# Substitutions in a minibinder against Pseudomonas prophage PssSM-02

The starting design was a 72-residue minibinder, modelled with its first two helices lying against a largely helical face of a protein from the Pseudomonas prophage PssSM-02.

Starting design: MTFEERVYEAAFETSSEYGLDPEDRGEAVRIAARFLRENADTTSEEELERAFEALRRKLRAFAERAARRRAQ

Target, possibly one domain of the protein: MGQRQTQILKHDLKAVAEDLKWASVDLVQIAERLRGTENESDAWAILRIVGVLINGEDRLSKYAAEVKSGRIARSKA

Backbone model:
Amino acid sequence: MGQRQTQILKHDLKAVAEDLKWASVDLVQIAERLRGTENESDAWAILRIVGVLINGEDRLSKYAAEVKSGRIARSKA
Amino acid sequence: MTFEERVYEAAFETSSEYGLDPEDRGEAVRIAARFLRENADTTSEEELERAFEALRRKLRAFAERAARRRAQ
Repeated sequence: MGQRQTQILKHDLKAVAEDLKWASVDLVQIAERLRGTENESDAWAILRIVGVLINGEDRLSKYAAEVKSGRIARSKA
Repeated sequence: MTFEERVYEAAFETSSEYGLDPEDRGEAVRIAARFLRENADTTSEEELERAFEALRRKLRAFAERAARRRAQ
């Protein structure tokens, strides 16, 4: 009954996780350019933000797997 | 240098040693970030140092695989 809704939800969760992954890759490149400069403190702040993005990516990937397995579902699709 | 800084430095050093491209450098840093999360509650200095040595091996193994893929 909610199989199409389940696939859409799973896809959306994975898509956002992928966006966070690629944002984190881009931020790593910026941080690396700032290391060893007068802006090194900004590099460390960016790396902290990378950690936040990775946490979000991993949580969304976990939720997508739980949607696929049926542990998470929309109740009134 | 803080433990967190040492962990990220290990990822950057390994990436530079193996000449990783930006995507793989990003992945090395992401490996380091996940390590910090997994060890956020570890307070024993000895346990942290053992875990860090395991991280260095993991980073090296990743970098070797990534470098092999690019050479092909």

On binder helix 1, E5, Y8 and F12 covered the hydrophobic target residues W44 and L47, while E9 paired with target R35. Helix 2 set V29 against target V28 and extended arginines toward target E32, E57 and D58. Every structure and binding effect described here was computed rather than measured.

Each candidate was built on the best design so far, called the baseline, and compared with it. Residues belong to the binder unless labelled as the target's.

## R30L

R30 lay against target K21 and I54, hydrogen-bonded to target S24 and formed a salt bridge with target E57. With leucine there, predicted affinity fell sharply. L30 touched target S24, V25 and I54 but could make neither polar bond, and R37 lost its hydrogen bond to target N55. Hydrophobic contact alone was apparently too little at this partly charged site.

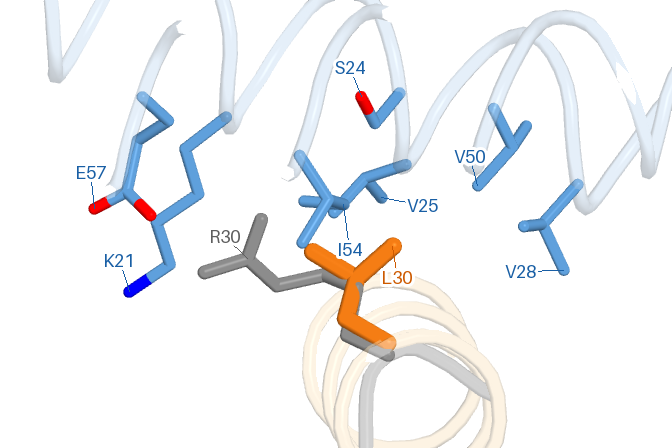
R30L near target K21, S24, I54 and E57, with the old side chain gray, the new one orange and target residues blue. Throughout, dashed lines are the polar contacts of just the one model drawn; only those that persist from model to model count as bonds in the text.

## F12R

Arginine replaced a ring that rested on target E32, R35 and L47. The candidate was less likely to bind, by the model. R12 gained a salt bridge to target E32 but left target L47 and brought its positive charge close to target R35. Repulsion and lost packing probably outweighed the new pairing.

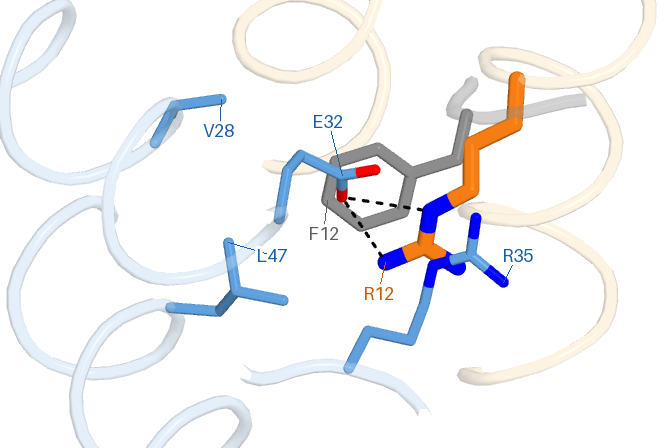
F12R among target V28, E32, R35 and L47.

## E9W + F12D

E9 formed a salt bridge with target R35, and F12 touched target E32, R35 and L47. Replacing both lowered predicted affinity greatly. No reliable bound arrangement emerged, so new contacts could not be read. Losing the bridge and putting an acid near target E32 could each have hurt.

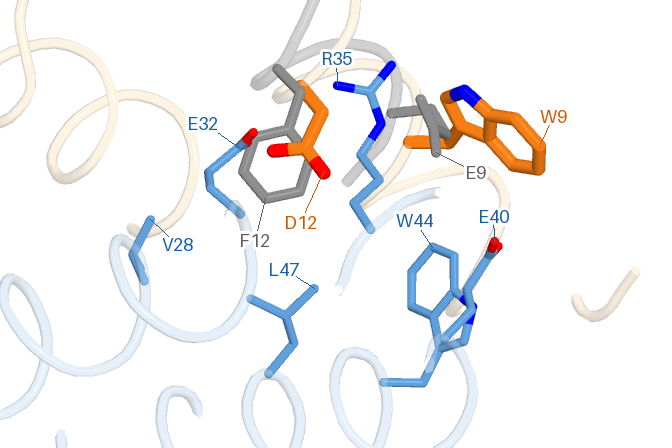
E9W + F12D with target E32, R35, W44 and L47.

## R37K

R37 hydrogen-bonded to target N55 and paired with target D58. Lysine left predicted affinity essentially unchanged. K37 made both interactions too, suggesting that either long, positive side chain could serve. The baseline kept arginine.

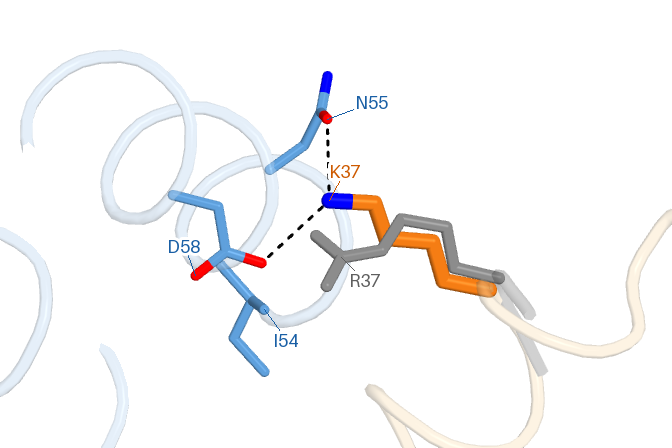
R37K beside target I54, N55 and D58.

## F12Q + R30F

This pair removed the F12 ring from target E32, R35 and L47, along with the arginine that bonded to target S24 and E57. By the model, binding became far less likely. The binder could not be placed with confidence. Both a polar group at a packing site and a nonpolar ring at a charged site were plausible causes.

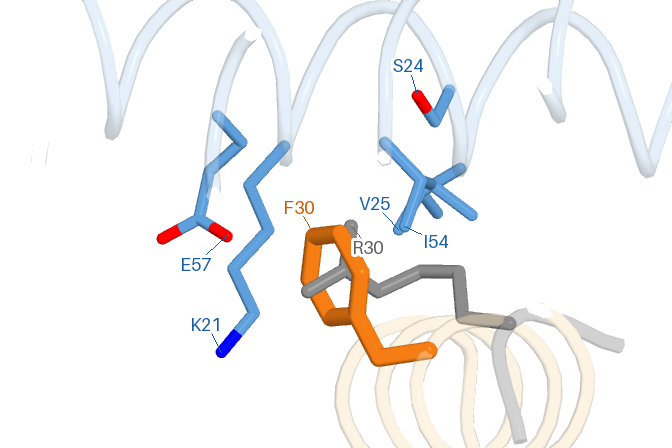
R30F with target K21, S24, I54 and E57.

## V29K

V29 sat against target V28, near the middle of the interface. Predicted affinity dropped steeply with lysine, and the model gave no dependable complex. A long, charged side chain was probably hard to accommodate on this close, nonpolar surface.

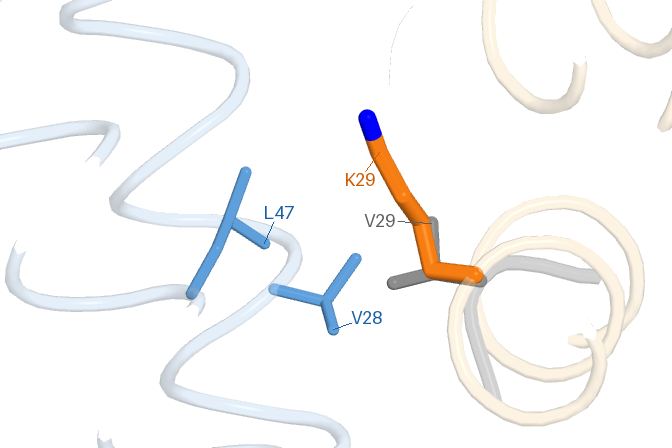
V29K near target V28 and L47.

## E5L + F12Y

E5 leaned on target W44, while F12 spanned target E32, R35 and L47. The candidate was much less likely to bind, by the model. L5 still met target W44, but Y12 kept only target R35, and helix 2 lost contacts with target W22, Q29 and N55. The added hydroxyl may have shifted the binder, although the leucine could not be excluded as a cause.

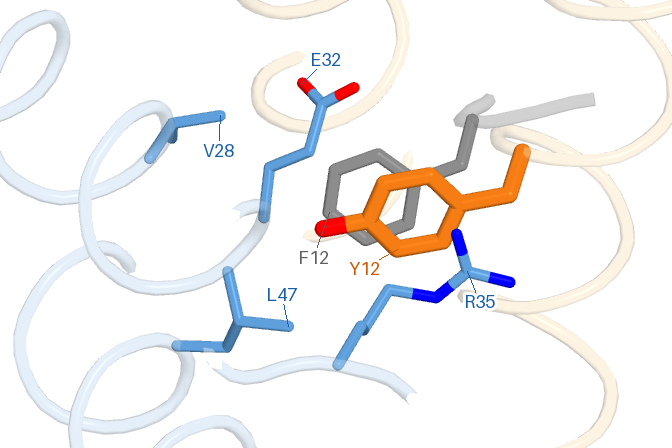
F12Y among target V28, E32, R35 and L47.

## R37L

Leucine replaced the arginine that bonded to target N55 and D58. Predicted affinity held about level, and the starting design remained the baseline. L37 nestled against target I54 and N55, and Y8 gained a hydrogen bond to the backbone of target L47. Either these contacts compensated, or the polar bonds of R37 had contributed little.

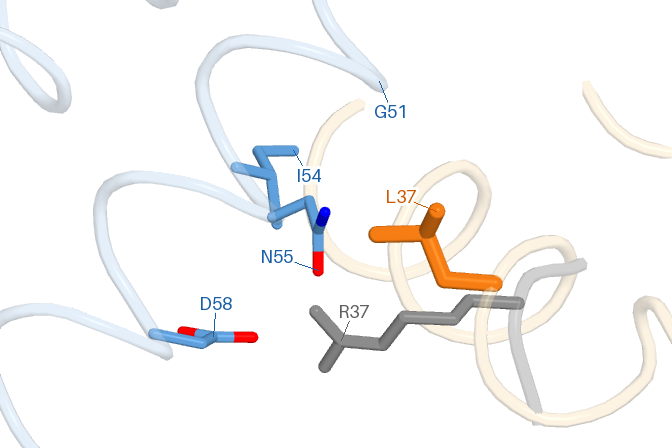
R37L beside target G51, I54, N55 and D58.

## E13D + R34H

E13 had no consistent target contact, whereas R34 touched target I54 and formed salt bridges with target E57 and D58. Predicted affinity rose, and both substitutions entered the baseline.

D13 only grazed target R35, and H34 hydrogen-bonded to target D58. Elsewhere, S16 gained a hydrogen bond to target E32, and E23 reached target K21. The shorter side chains may have let the helices settle better despite the lost salt bridges, but this candidate alone could not divide the credit.

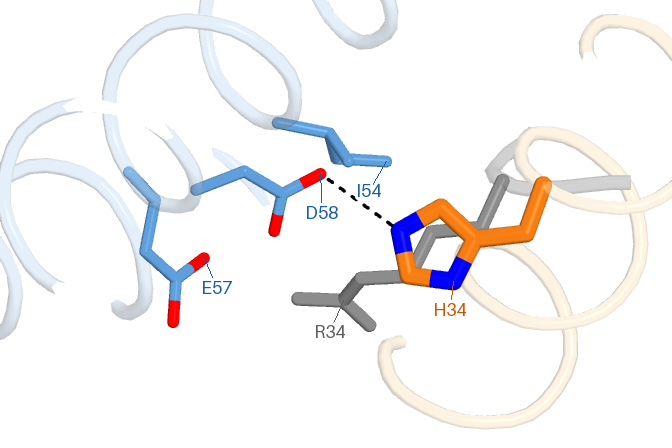
R34H facing target I54, E57 and D58.

## G26Y

G26, having no side chain, scarcely reached target V25. Tyrosine made the design more likely to bind, by the model, and was carried forward. Y26 lay across target K21, S24, V25 and I54 and hydrogen-bonded to target E57, while F12 added contacts with target A31 and W44. The ring probably filled unused space, and replacing a flexible glycine may also have steadied helix 2.

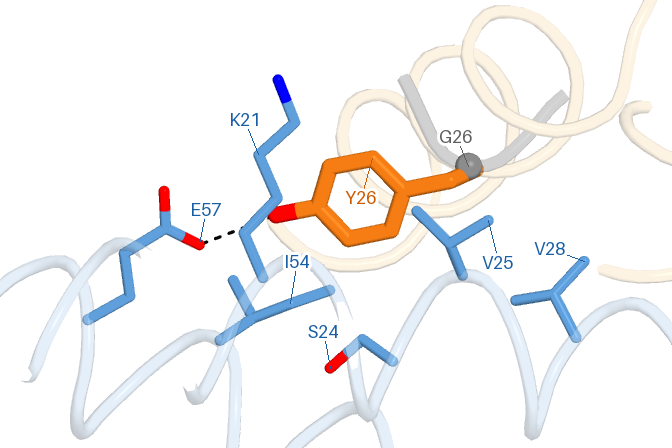
G26Y among target K21, S24, V25, I54 and E57.

## R25M + Y26V

R25 paired with target E32, and Y26 reached from target K21, S24 and V25 to target I54 and E57. A large fall in predicted affinity followed their replacement. M25 touched target V28 and E32 without a salt bridge, V26 met only target S24, V25 and V28, and V29 lost contact with target V28. The missing charge pair, a poorly fitting valine or both may have been responsible.

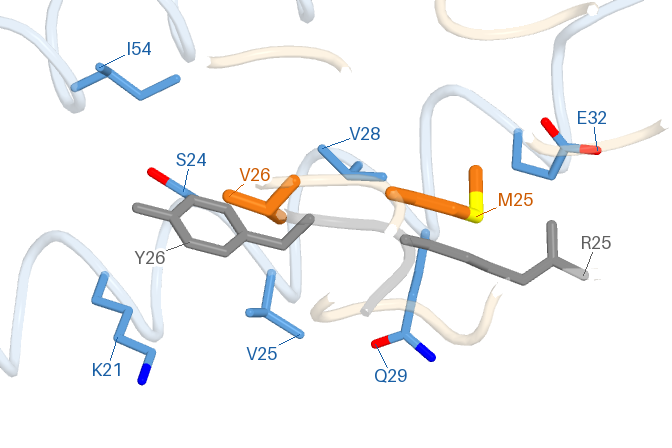
R25M + Y26V with target S24, V25, V28, E32 and I54.

## E5Y + F12L

In the baseline, E5 touched target W44, and F12 contacted target A31, E32, R35, W44 and L47. The candidate was about as likely to bind, by the model, and was not kept. Y5 stayed on target W44, while L12 retained only target R35. New packing of R25 on target V28 and A33 on target I54 may have compensated. Position 12 had narrowed to the same contact in E5L + F12Y, so its contacts did not explain the different outcomes.

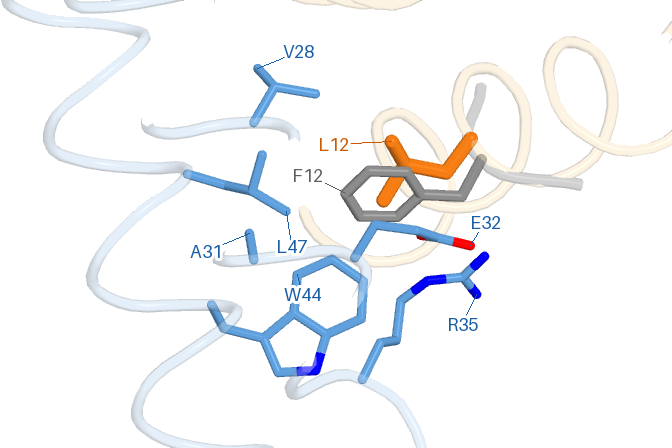
F12L among target A31, E32, R35, W44 and L47.

## D13E

D13 formed a salt bridge with target R35 in the current baseline. Restoring the original glutamate made no appreciable difference to predicted affinity, and D13 stayed. E13 had no persistent target contact, and F12 drew away from target A31 and W44. The bridge thus seemed dispensable, pointing to R34H as the likelier source of the earlier paired gain.

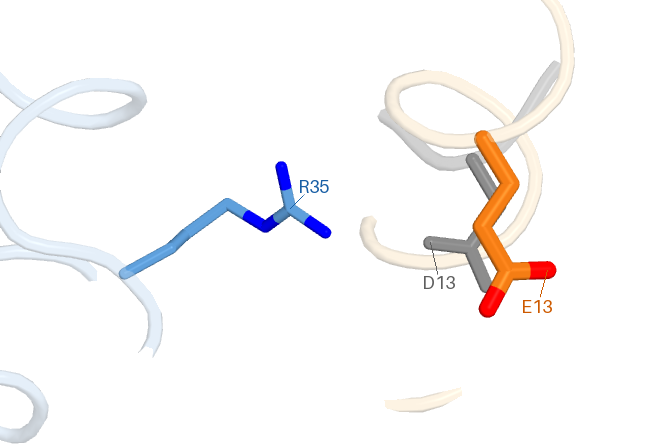
D13E near target R35.

## E5R + E23R

E5 rested on target W44, while E23 touched target W22 and formed a salt bridge with target K21. Reversing both charges left predicted affinity about where it was, and neither was adopted. The arginines kept the tryptophan contacts, although R23 sat near the like charge of target K21. These sites probably depended more on side-chain packing than on charge.

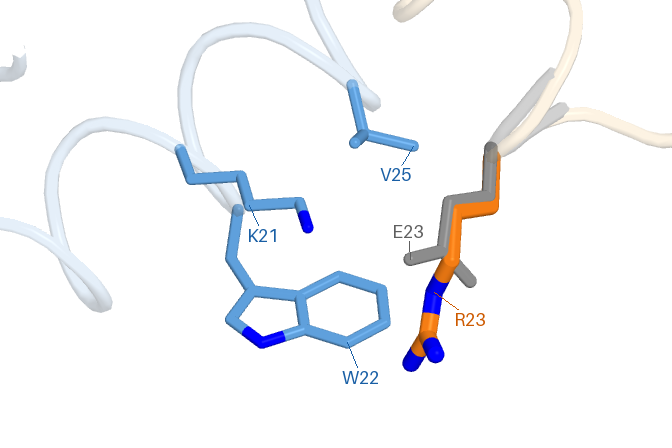
E23R beside target K21, W22 and V25.

## F12M + Y26H

F12 covered the patch around target R35 and L47, and Y26 stretched from target K21 to target E57. By the model, the candidate was neither more nor less likely to bind, so the baseline stood. M12 contacted target V28, E32, R35 and L47, while H26 kept only target S24 and V25. A flexible hydrophobic chain and a smaller ring seemed adequate together, perhaps helped by new contacts from M1, R25 and A33.

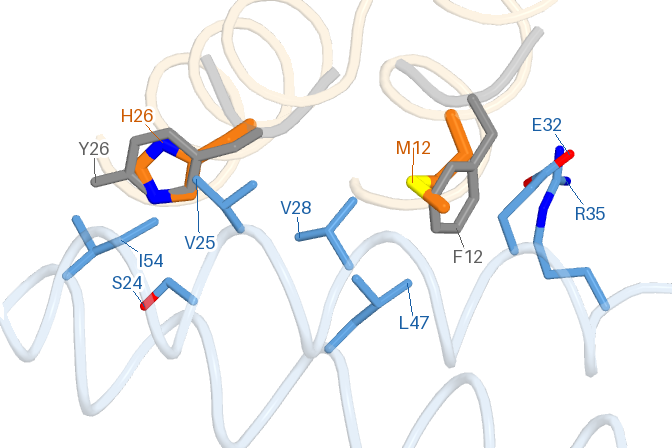
F12M + Y26H with target S24, V25, E32, R35 and L47.

## M1N + Y26V

M1 only brushed target E40 and W44, whereas Y26 packed against target K21, S24, V25 and I54 and bonded to target E57. Predicted affinity fell a long way. N1 made no lasting contact, and V26 again met target S24, V25 and V28.

Valine was the common suspect here and in R25M + Y26V, though it was never tested alone. Histidine had given up the same tyrosine contacts without a net penalty, so the problem may have been valine's branching next to the backbone, which suits helices less well.

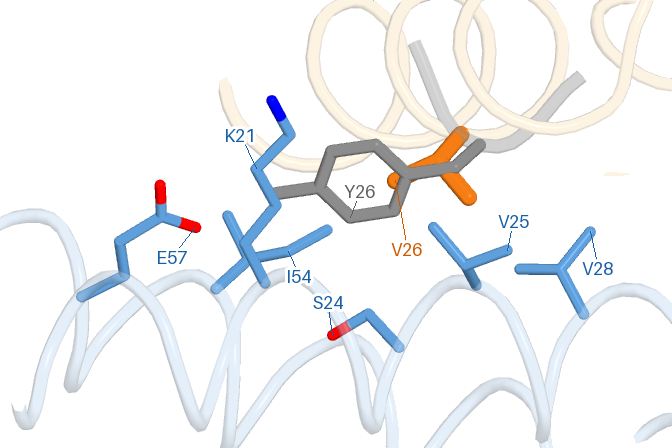
Y26V among target K21, S24, V25, V28, I54 and E57.

## V29W

Tryptophan replaced the valine that rested on target V28. The model judged the candidate far less likely to bind. W29 touched target V28 and L47 and hydrogen-bonded to target E32, but Y8 lost target L47, and F12 lost target A31 and W44. The bulky ring probably made its contacts at the expense of helix 1.

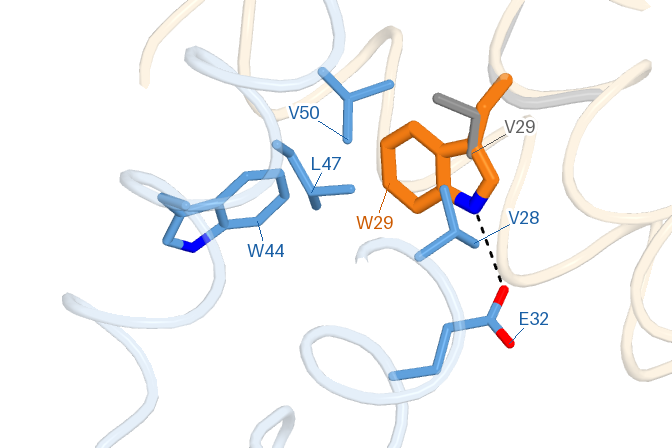
V29W with target V28, E32, W44, L47 and V50.

## The final design: E13D + G26Y + R34H

The best design carried these three substitutions. By the model it was far more likely to bind than the start, and its interface was predicted with confidence.

Final design: MTFEERVYEAAFDTSSEYGLDPEDRYEAVRIAAHFLRENADTTSEEELERAFEALRRKLRAFAERAARRRAQ

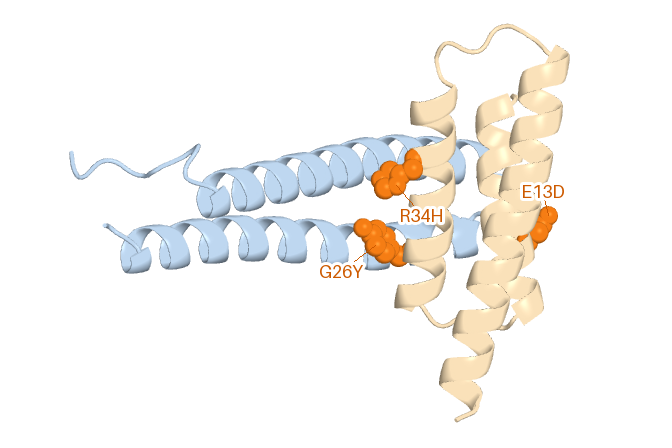
The whole final complex, with the target pale blue, the binder pale orange and the side chains from E13D + G26Y + R34H as orange spheres.

## What the predictions favored

On helix 1, the predictions favored hydrophobic cover over target W44 and L47, supplied chiefly by Y8 and F12. Position 12 accepted leucine or methionine in paired substitutions. Arginine there lowered predicted affinity, as did pairs containing aspartate, glutamine or tyrosine.

On helix 2, they favored a ring at position 26 against target S24 and V25, with tyrosine the best supported, and a compact nonpolar valine at 29 against target V28. Arginine was preferred at 30, where it finally touched target I54 and paired with target D58. Histidine at 34, bonded to target D58, and R25, paired with target E32, had less direct support. Positions 5, 13, 23 and 37 each tolerated some change.

The choices to avoid were lysine or tryptophan at 29, a nonpolar replacement at 30, a polar side chain at 12 and probably valine at 26. Added salt bridges or hydrogen bonds did not by themselves raise predicted affinity, and a side chain's fit with its neighbours appeared to matter more.